Engineer: The target is CheD, a bacterial chemoreceptor glutamine deamidase, and the design is a 90-residue minibinder.

Target: MEVSLKLLQTWVGKEKIKIEKVATGMAIIIWDPFARRCAATHFFSSDESRVEEKIRELLNALGVKDHDFEKLRVKLAGGADVAGLQIGKKFSAAVVNAIRKLKLPVGGYDIGGNVTRTVSFDPVTGRCVISYLIGGQREI

Starting binder: MFKEYIDSVFKKRGIEEYFKSEGKIKEYYNFKNKLESLDGDPEEILKSPEKQEKLISLFKSDFGIKLLNYLGDKAEPEDEFIVDLLEIII

What is the site like?

Analyst: It is mostly loops, with hydrophobic target residues such as L7, F44 and I87 and polar ones such as K6, S46 and R50. The structures are all predicted, and every binding outcome is computed from them rather than measured.

Engineer: Take V83L+L86F+I89A, in binder helix 7. V83 rests on target L7, L86 on target F44, and I89 grazes target L85. Is the change predicted to be favourable?

Analyst: No, strongly unfavourable. The mutant has no reliable pose. Larger side chains at 83 and 86 may crowd the interface, though the edits can't be separated.

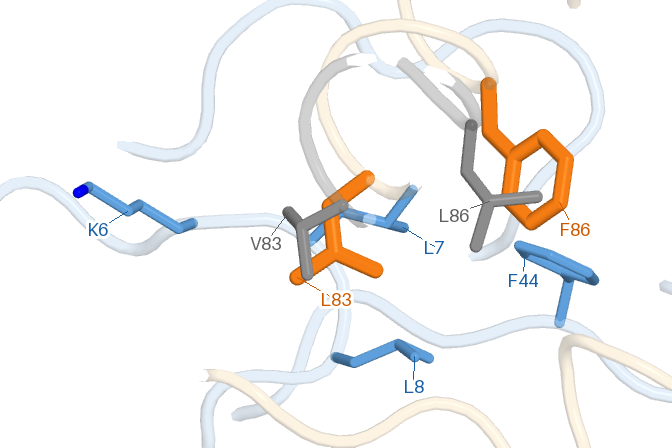
L86F and V83L beside target K6, L7, L8 and F44, with old side chains gray, new ones orange and target residues blue. Each close-up shows one of several predicted models, with close polar atoms joined by dashes; the text goes by what most predictions agree on, which may be fewer bonds.

Engineer: In F2M+D73N+A75L+I90V, F2 has no steady contact, D73 lies against target R50, and A75 brushes target L8. Terminal I90 hydrogen-bonds to target T24 and packs against T24, F44 and F91. Can this mutant out-bind the working design?

Analyst: It is predicted to, and becomes the working design. N73 hydrogen-bonds to target S45. V90 packs against target L7 and F44, and its backbone bonds to target A23, G25 and H42, while I89 takes over T24. The smaller valine may seat the terminus better, but it isn't tested alone.

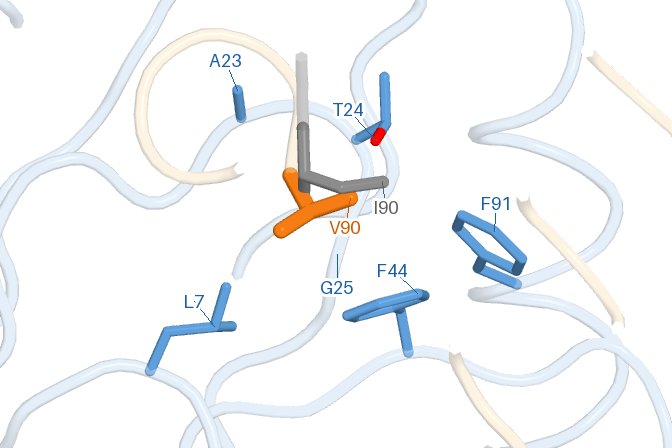
I90V beside target L7, A23, T24, G25 and F44.

Engineer: In L68I+E76R+L86A, L68 rests on target F91, E76 skims target L8, and L86 now only brushes target L7 and F44. What happens to the modelled favourability of binding?

Analyst: It goes down. A86 packs against target F44, but I68 makes only glancing contacts, and V90 loses its bond to target H42. Branching close to the backbone may keep isoleucine from reaching as leucine does.

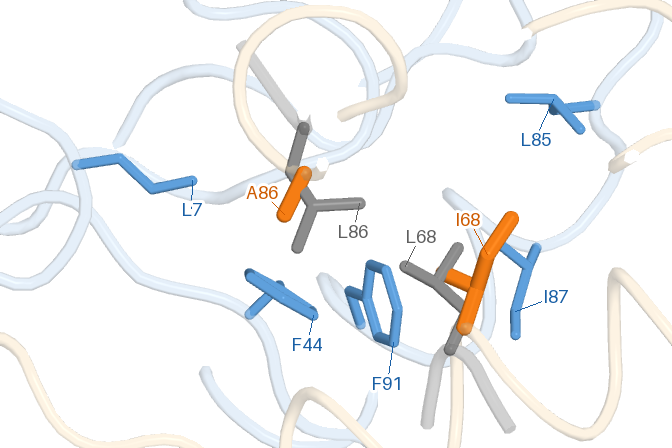
L68I and L86A beside target F44, L85 and F91.

Engineer: In F59L+K60H+V83A, F59 grazes target L85, K60 bonds to the target's A83 backbone and lies on its G84, and V83 rests on target L7. Is this expected to help?

Analyst: No, it hurts badly, leaving no dependable pose. All three side chains get shorter, so they may no longer reach their partners.

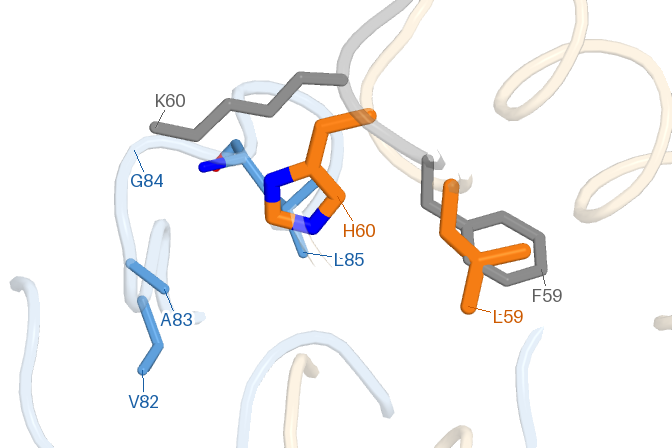
K60H and F59L, overlaid on the earlier pose, near target A83, G84 and L85.

Engineer: With I56E+N69S+N73K+E87L, I56 rests on target A83, N69 and N73 hydrogen-bond to target S46 and S45 respectively, and E87 skims target K6, L7 and K21. Can it beat the working design?

Analyst: No, it is predicted to fall far short. K73 gains a salt bridge with target D47, and L87 packs against target L7 and K21. But short S69 hardly reaches target S46, and E56 sets a charge against target A83. The lost hydrogen bonds may outweigh the gains.

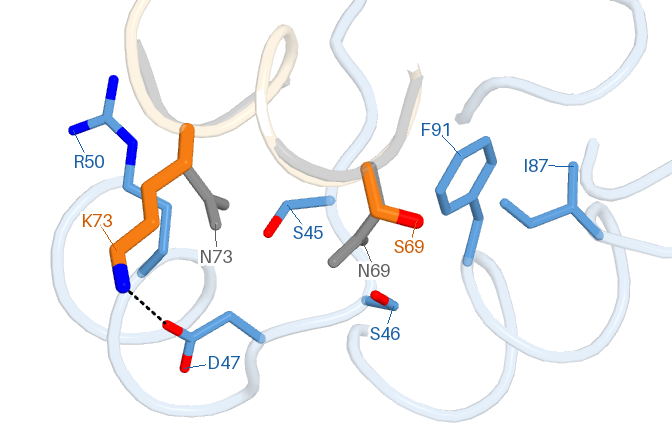
N69S and N73K beside target S45, S46 and D47.

Engineer: In E36I+D62E+N69E, only N69 has a steady partner, target S46. How does computed binding respond?

Analyst: It improves, and all three edits carry forward. E69, in helix 6, still bonds to target S46, packs against target I87 and forms a salt bridge with target K90. The binder backbone at 72, 73 and 75 also bonds to target R50. Glutamate's reach and charge plausibly help, though the other edits may contribute.

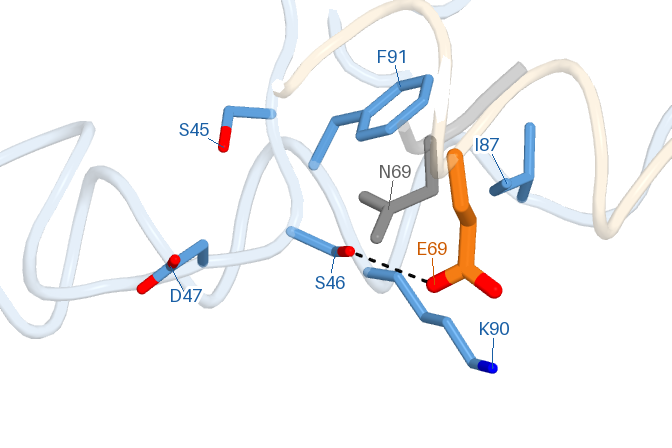
N69E beside target S46, I87 and K90.

Engineer: For I65V+E69H+L86R, I65 lies on target L85 and I87, E69 has those contacts, and L86 packs against target F44. Is the prediction favourable?

Analyst: No, severely unfavourable, with no credible pose. Histidine gives up the negative charge facing target K90, valine offers less packing surface, and arginine brings charge to a hydrophobic patch. Any could be responsible.

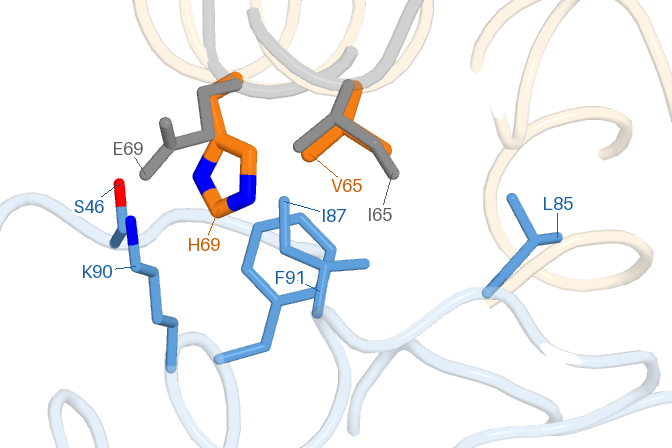
E69H and I65V, overlaid on the earlier pose, near target S46, L85, I87 and K90.

Engineer: In L68A+P77E+V90K, L68 lies against target F44 and F91, P77 against target L8, and V90 against target L7 and F44. Can this mutant bind more tightly?

Analyst: No, it is predicted far weaker and has no trustworthy pose. Alanine probably leaves a gap beside the aromatic rings, while the other edits put charges on hydrophobic surfaces.

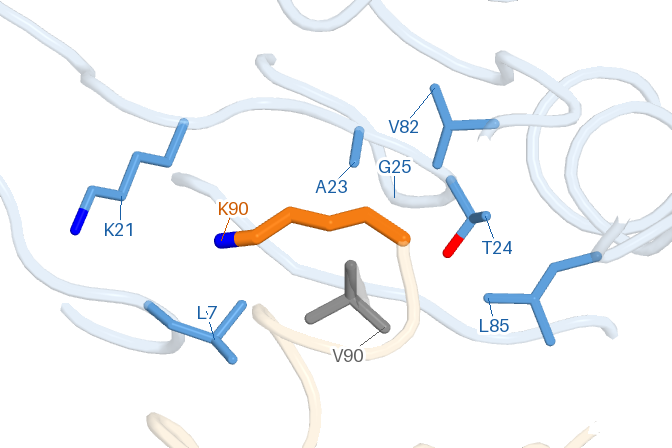
V90K, overlaid on the earlier pose, near target L7, A23, T24 and G25.

Engineer: For F59R+I65T+K74R+E76D, I65 packs against target L85 and I87. The rest touch lightly: F59 on target L85, K74 on target R50, and E76 on target L8 and R50. Which way does modelled binding move?

Analyst: Sharply down, with the pose uncertain. R59 and T65 bring polar groups toward target L85, which probably prefers hydrocarbon.

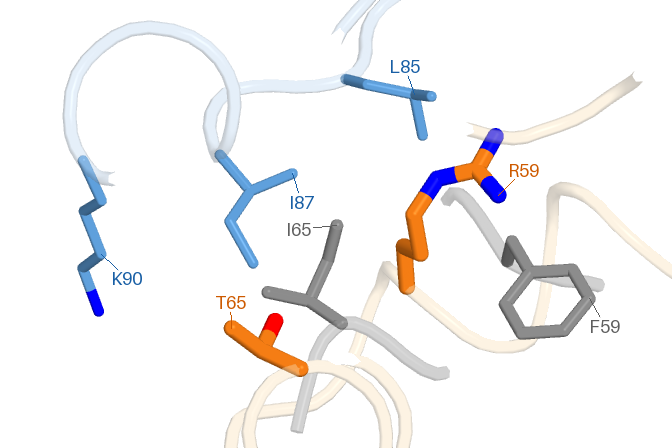
I65T and F59R near target L85 and I87.

Engineer: In L75H+L86Q+E87M+V90A, L75's backbone bonds to target R50, E87 pairs with target K21, and L86 and V90 both rest on target F44. Is that expected to be favourable?

Analyst: No, very unfavourable, and no convincing pose emerges. Polar glutamine and tiny alanine likely cover target F44 poorly, and methionine cannot form the salt bridge.

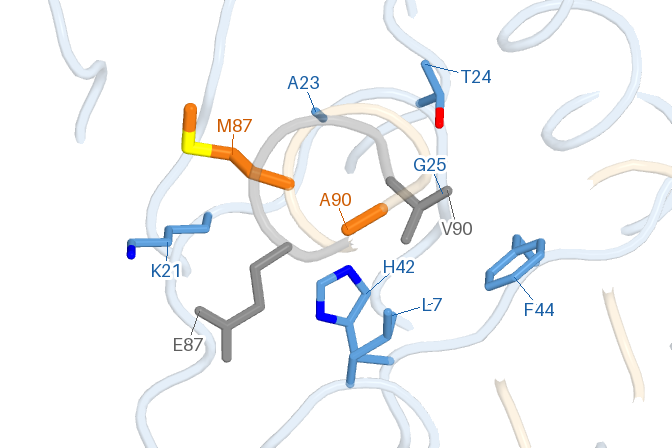
V90A and E87M near target L7, K21, H42 and F44.

Engineer: M2F+I36E+E69N+V90I restores starting residues. M2 and I36 have no steady partners, E69 pairs with target K90, and V90 bonds to target A23, G25 and H42. Can it outdo the working design?

Analyst: No, the prediction is far worse. N69 bonds to target S46 without the salt bridge, and the backbone bonds to target R50 disappear. I90 bonds to target T24 and G25 but not H42. Both helix 6 and the terminus seem less well anchored.

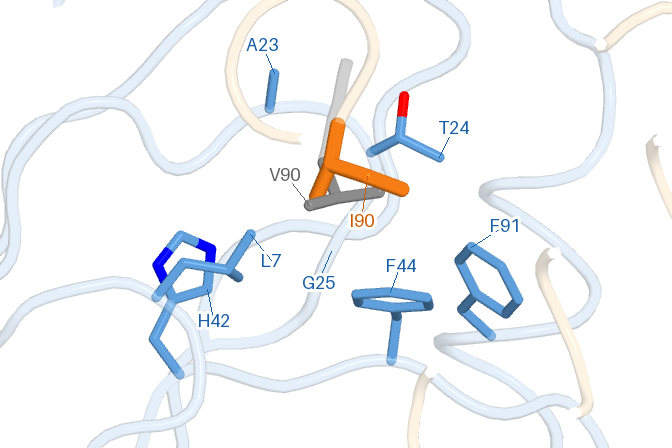
V90I beside target T24, G25, H42 and F44.

Engineer: With I65L+L75Y+E76Y, I65 rests on target L85 and I87, L75's backbone bonds to target R50, and E76 brushes target L8 and R50. How is predicted binding affected?

Analyst: It weakens. L65 keeps the same partners and Y76 packs against target R50, but Y75 loses contact. Backbone bonds from I89 and V90 go too, so the bulky tyrosines may shift the binder.

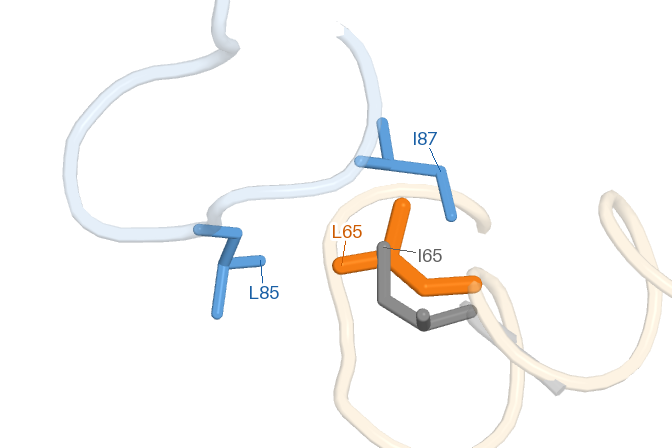
I65L beside target L85 and I87.

Engineer: In I15A+K24L+L67M, from binder helices 2, 3 and 6, no old residue steadily touches the target. Is the change predicted to help?

Analyst: Yes, and this becomes the working design. The new residues make no steady contact either, and K60 stops packing against target L85. The contacts don't explain the gain, which may reflect the binder's own fold.

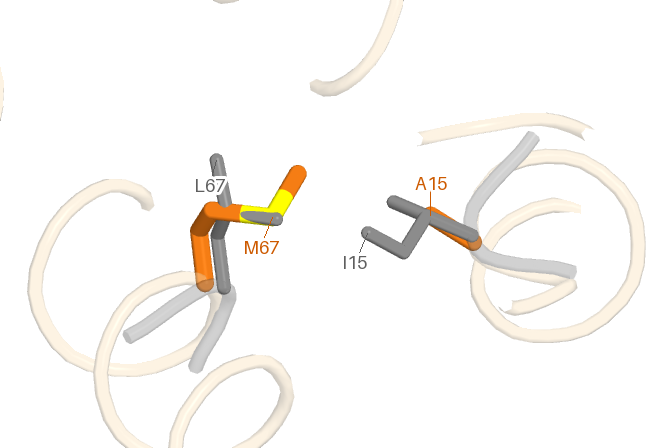
I15A and L67M, with no target residue near enough to draw.

Engineer: In K60T+P77I+I89V, K60 lies on target G84 and P77 on target L8, while I89 packs against target L85 and bonds through its backbone to target T24. Can it bind more strongly?

Analyst: No, it falls short in the prediction. T60 touches target V82 and I77 touches target L8 and Q9, but V89 only skims target A23 and T24. Losing I89's packing and bonds is a plausible cost.

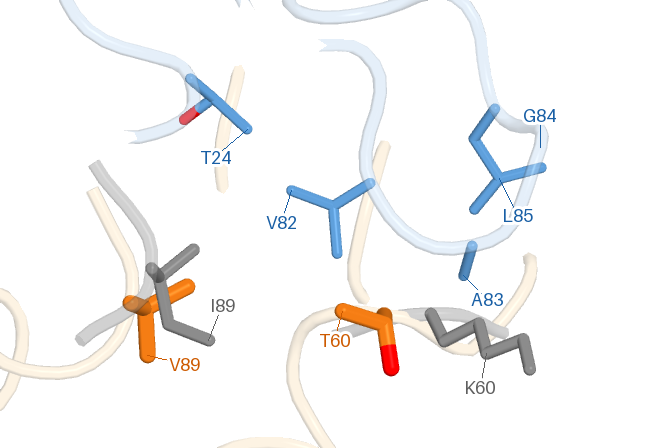
I89V and K60T near target T24, V82, G84 and L85.

Engineer: For S48N+I82L+V90I, S48 and I82 lack steady contacts, while V90 rests on target L7 and F44 and bonds to target A23, G25 and H42. What does computed binding do?

Analyst: It declines. I90 keeps those contacts and adds target T24, while I89 loses a bond to that residue. Valine may fit better, but the contacts don't clearly explain this result.

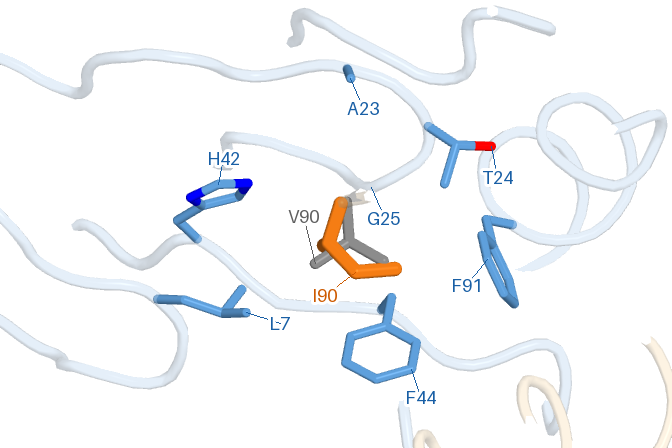
V90I beside target L7, T24, H42 and F44.

Engineer: In K60H+L75V+L86K, K60 lies on target G84, L75's backbone bonds to target R50, and L86 rests on target F44. Is this expected to be favourable?

Analyst: No, markedly unfavourable, without a reliable pose. Lysine's charge probably suits the F44 patch poorly, though K60H also appears in an earlier mutant that loses its pose.

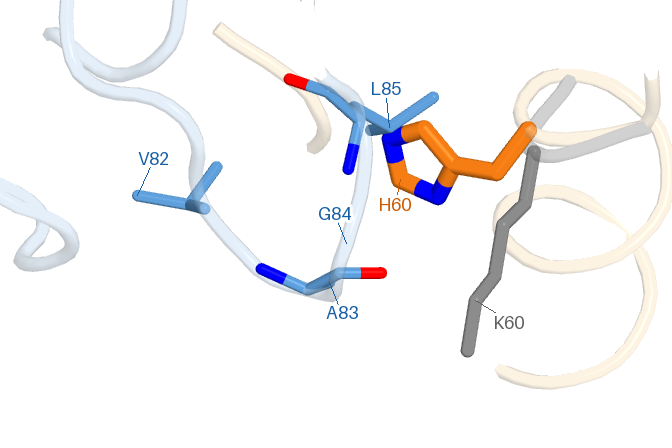
K60H, overlaid on the earlier pose, near target V82, A83 and G84.

Engineer: In F59L+E76I+D84W, F59 grazes target L85, E76 now forms a salt bridge with target R50, and D84 forms one with target K6. Can it out-bind the working design?

Analyst: No, it is predicted to trail far behind. None of the new residues holds a contact, and E69 loses target K90 as well. Removing the two acids likely loosens the interface.

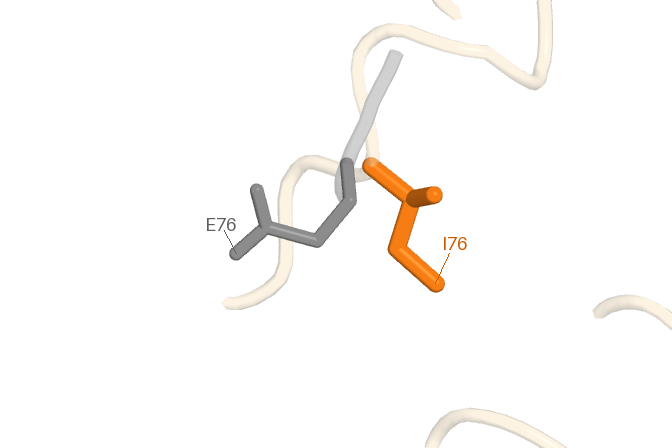
E76I, with the old binder overlaid on the new pose and no target residue near enough to draw.

Engineer: Which design comes out best?

Analyst: The one carrying F2M+D73N+A75L+I90V, E36I+D62E+N69E and I15A+K24L+L67M. It is predicted to bind far better than the start, with a confidently modelled interface.

Final binder: MMKEYIDSVFKKRGAEEYFKSEGLIKEYYNFKNKLISLDGDPEEILKSPEKQEKLISLFKSEFGIKMLEYLGNKLEPEDEFIVDLLEIIV

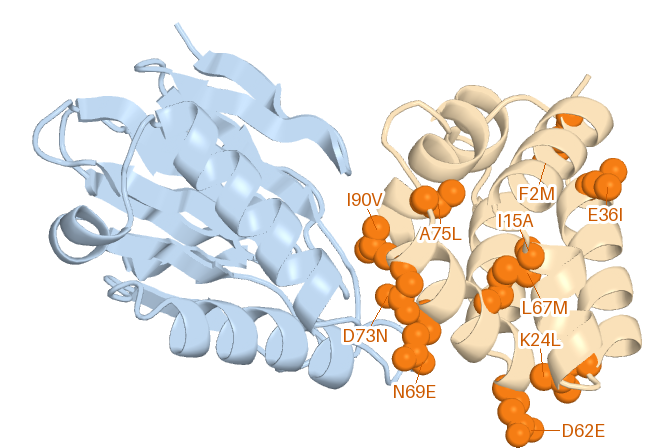
The final complex, with the target pale blue, the binder pale orange and side chains that differ from the start as orange spheres.

Engineer: What does this target want from a binder?

Analyst: The predictions favour a close-fitting hydrophobic centre from helices 6 and 7. Binder L68 and L86 cover target F44, I65 and I89 meet target L85, and V83 meets target L7 and L8. Valine at the terminus accompanies backbone bonds to target A23, G25 and H42, with I89 bonding to T24.

Around that centre, they favour acids facing the target's positive charges: binder E69 to K90, E76 to R50 and D84 to K6. Binder N73 supplies hydrogen bonds to target S45 and S46, and long K60 lies along target G84.

They disfavour removing those acids, putting polar or charged groups at binder 65, 86 or 90, and resizing the central side chains. Since the edits come in groups, each single-position preference remains an inference.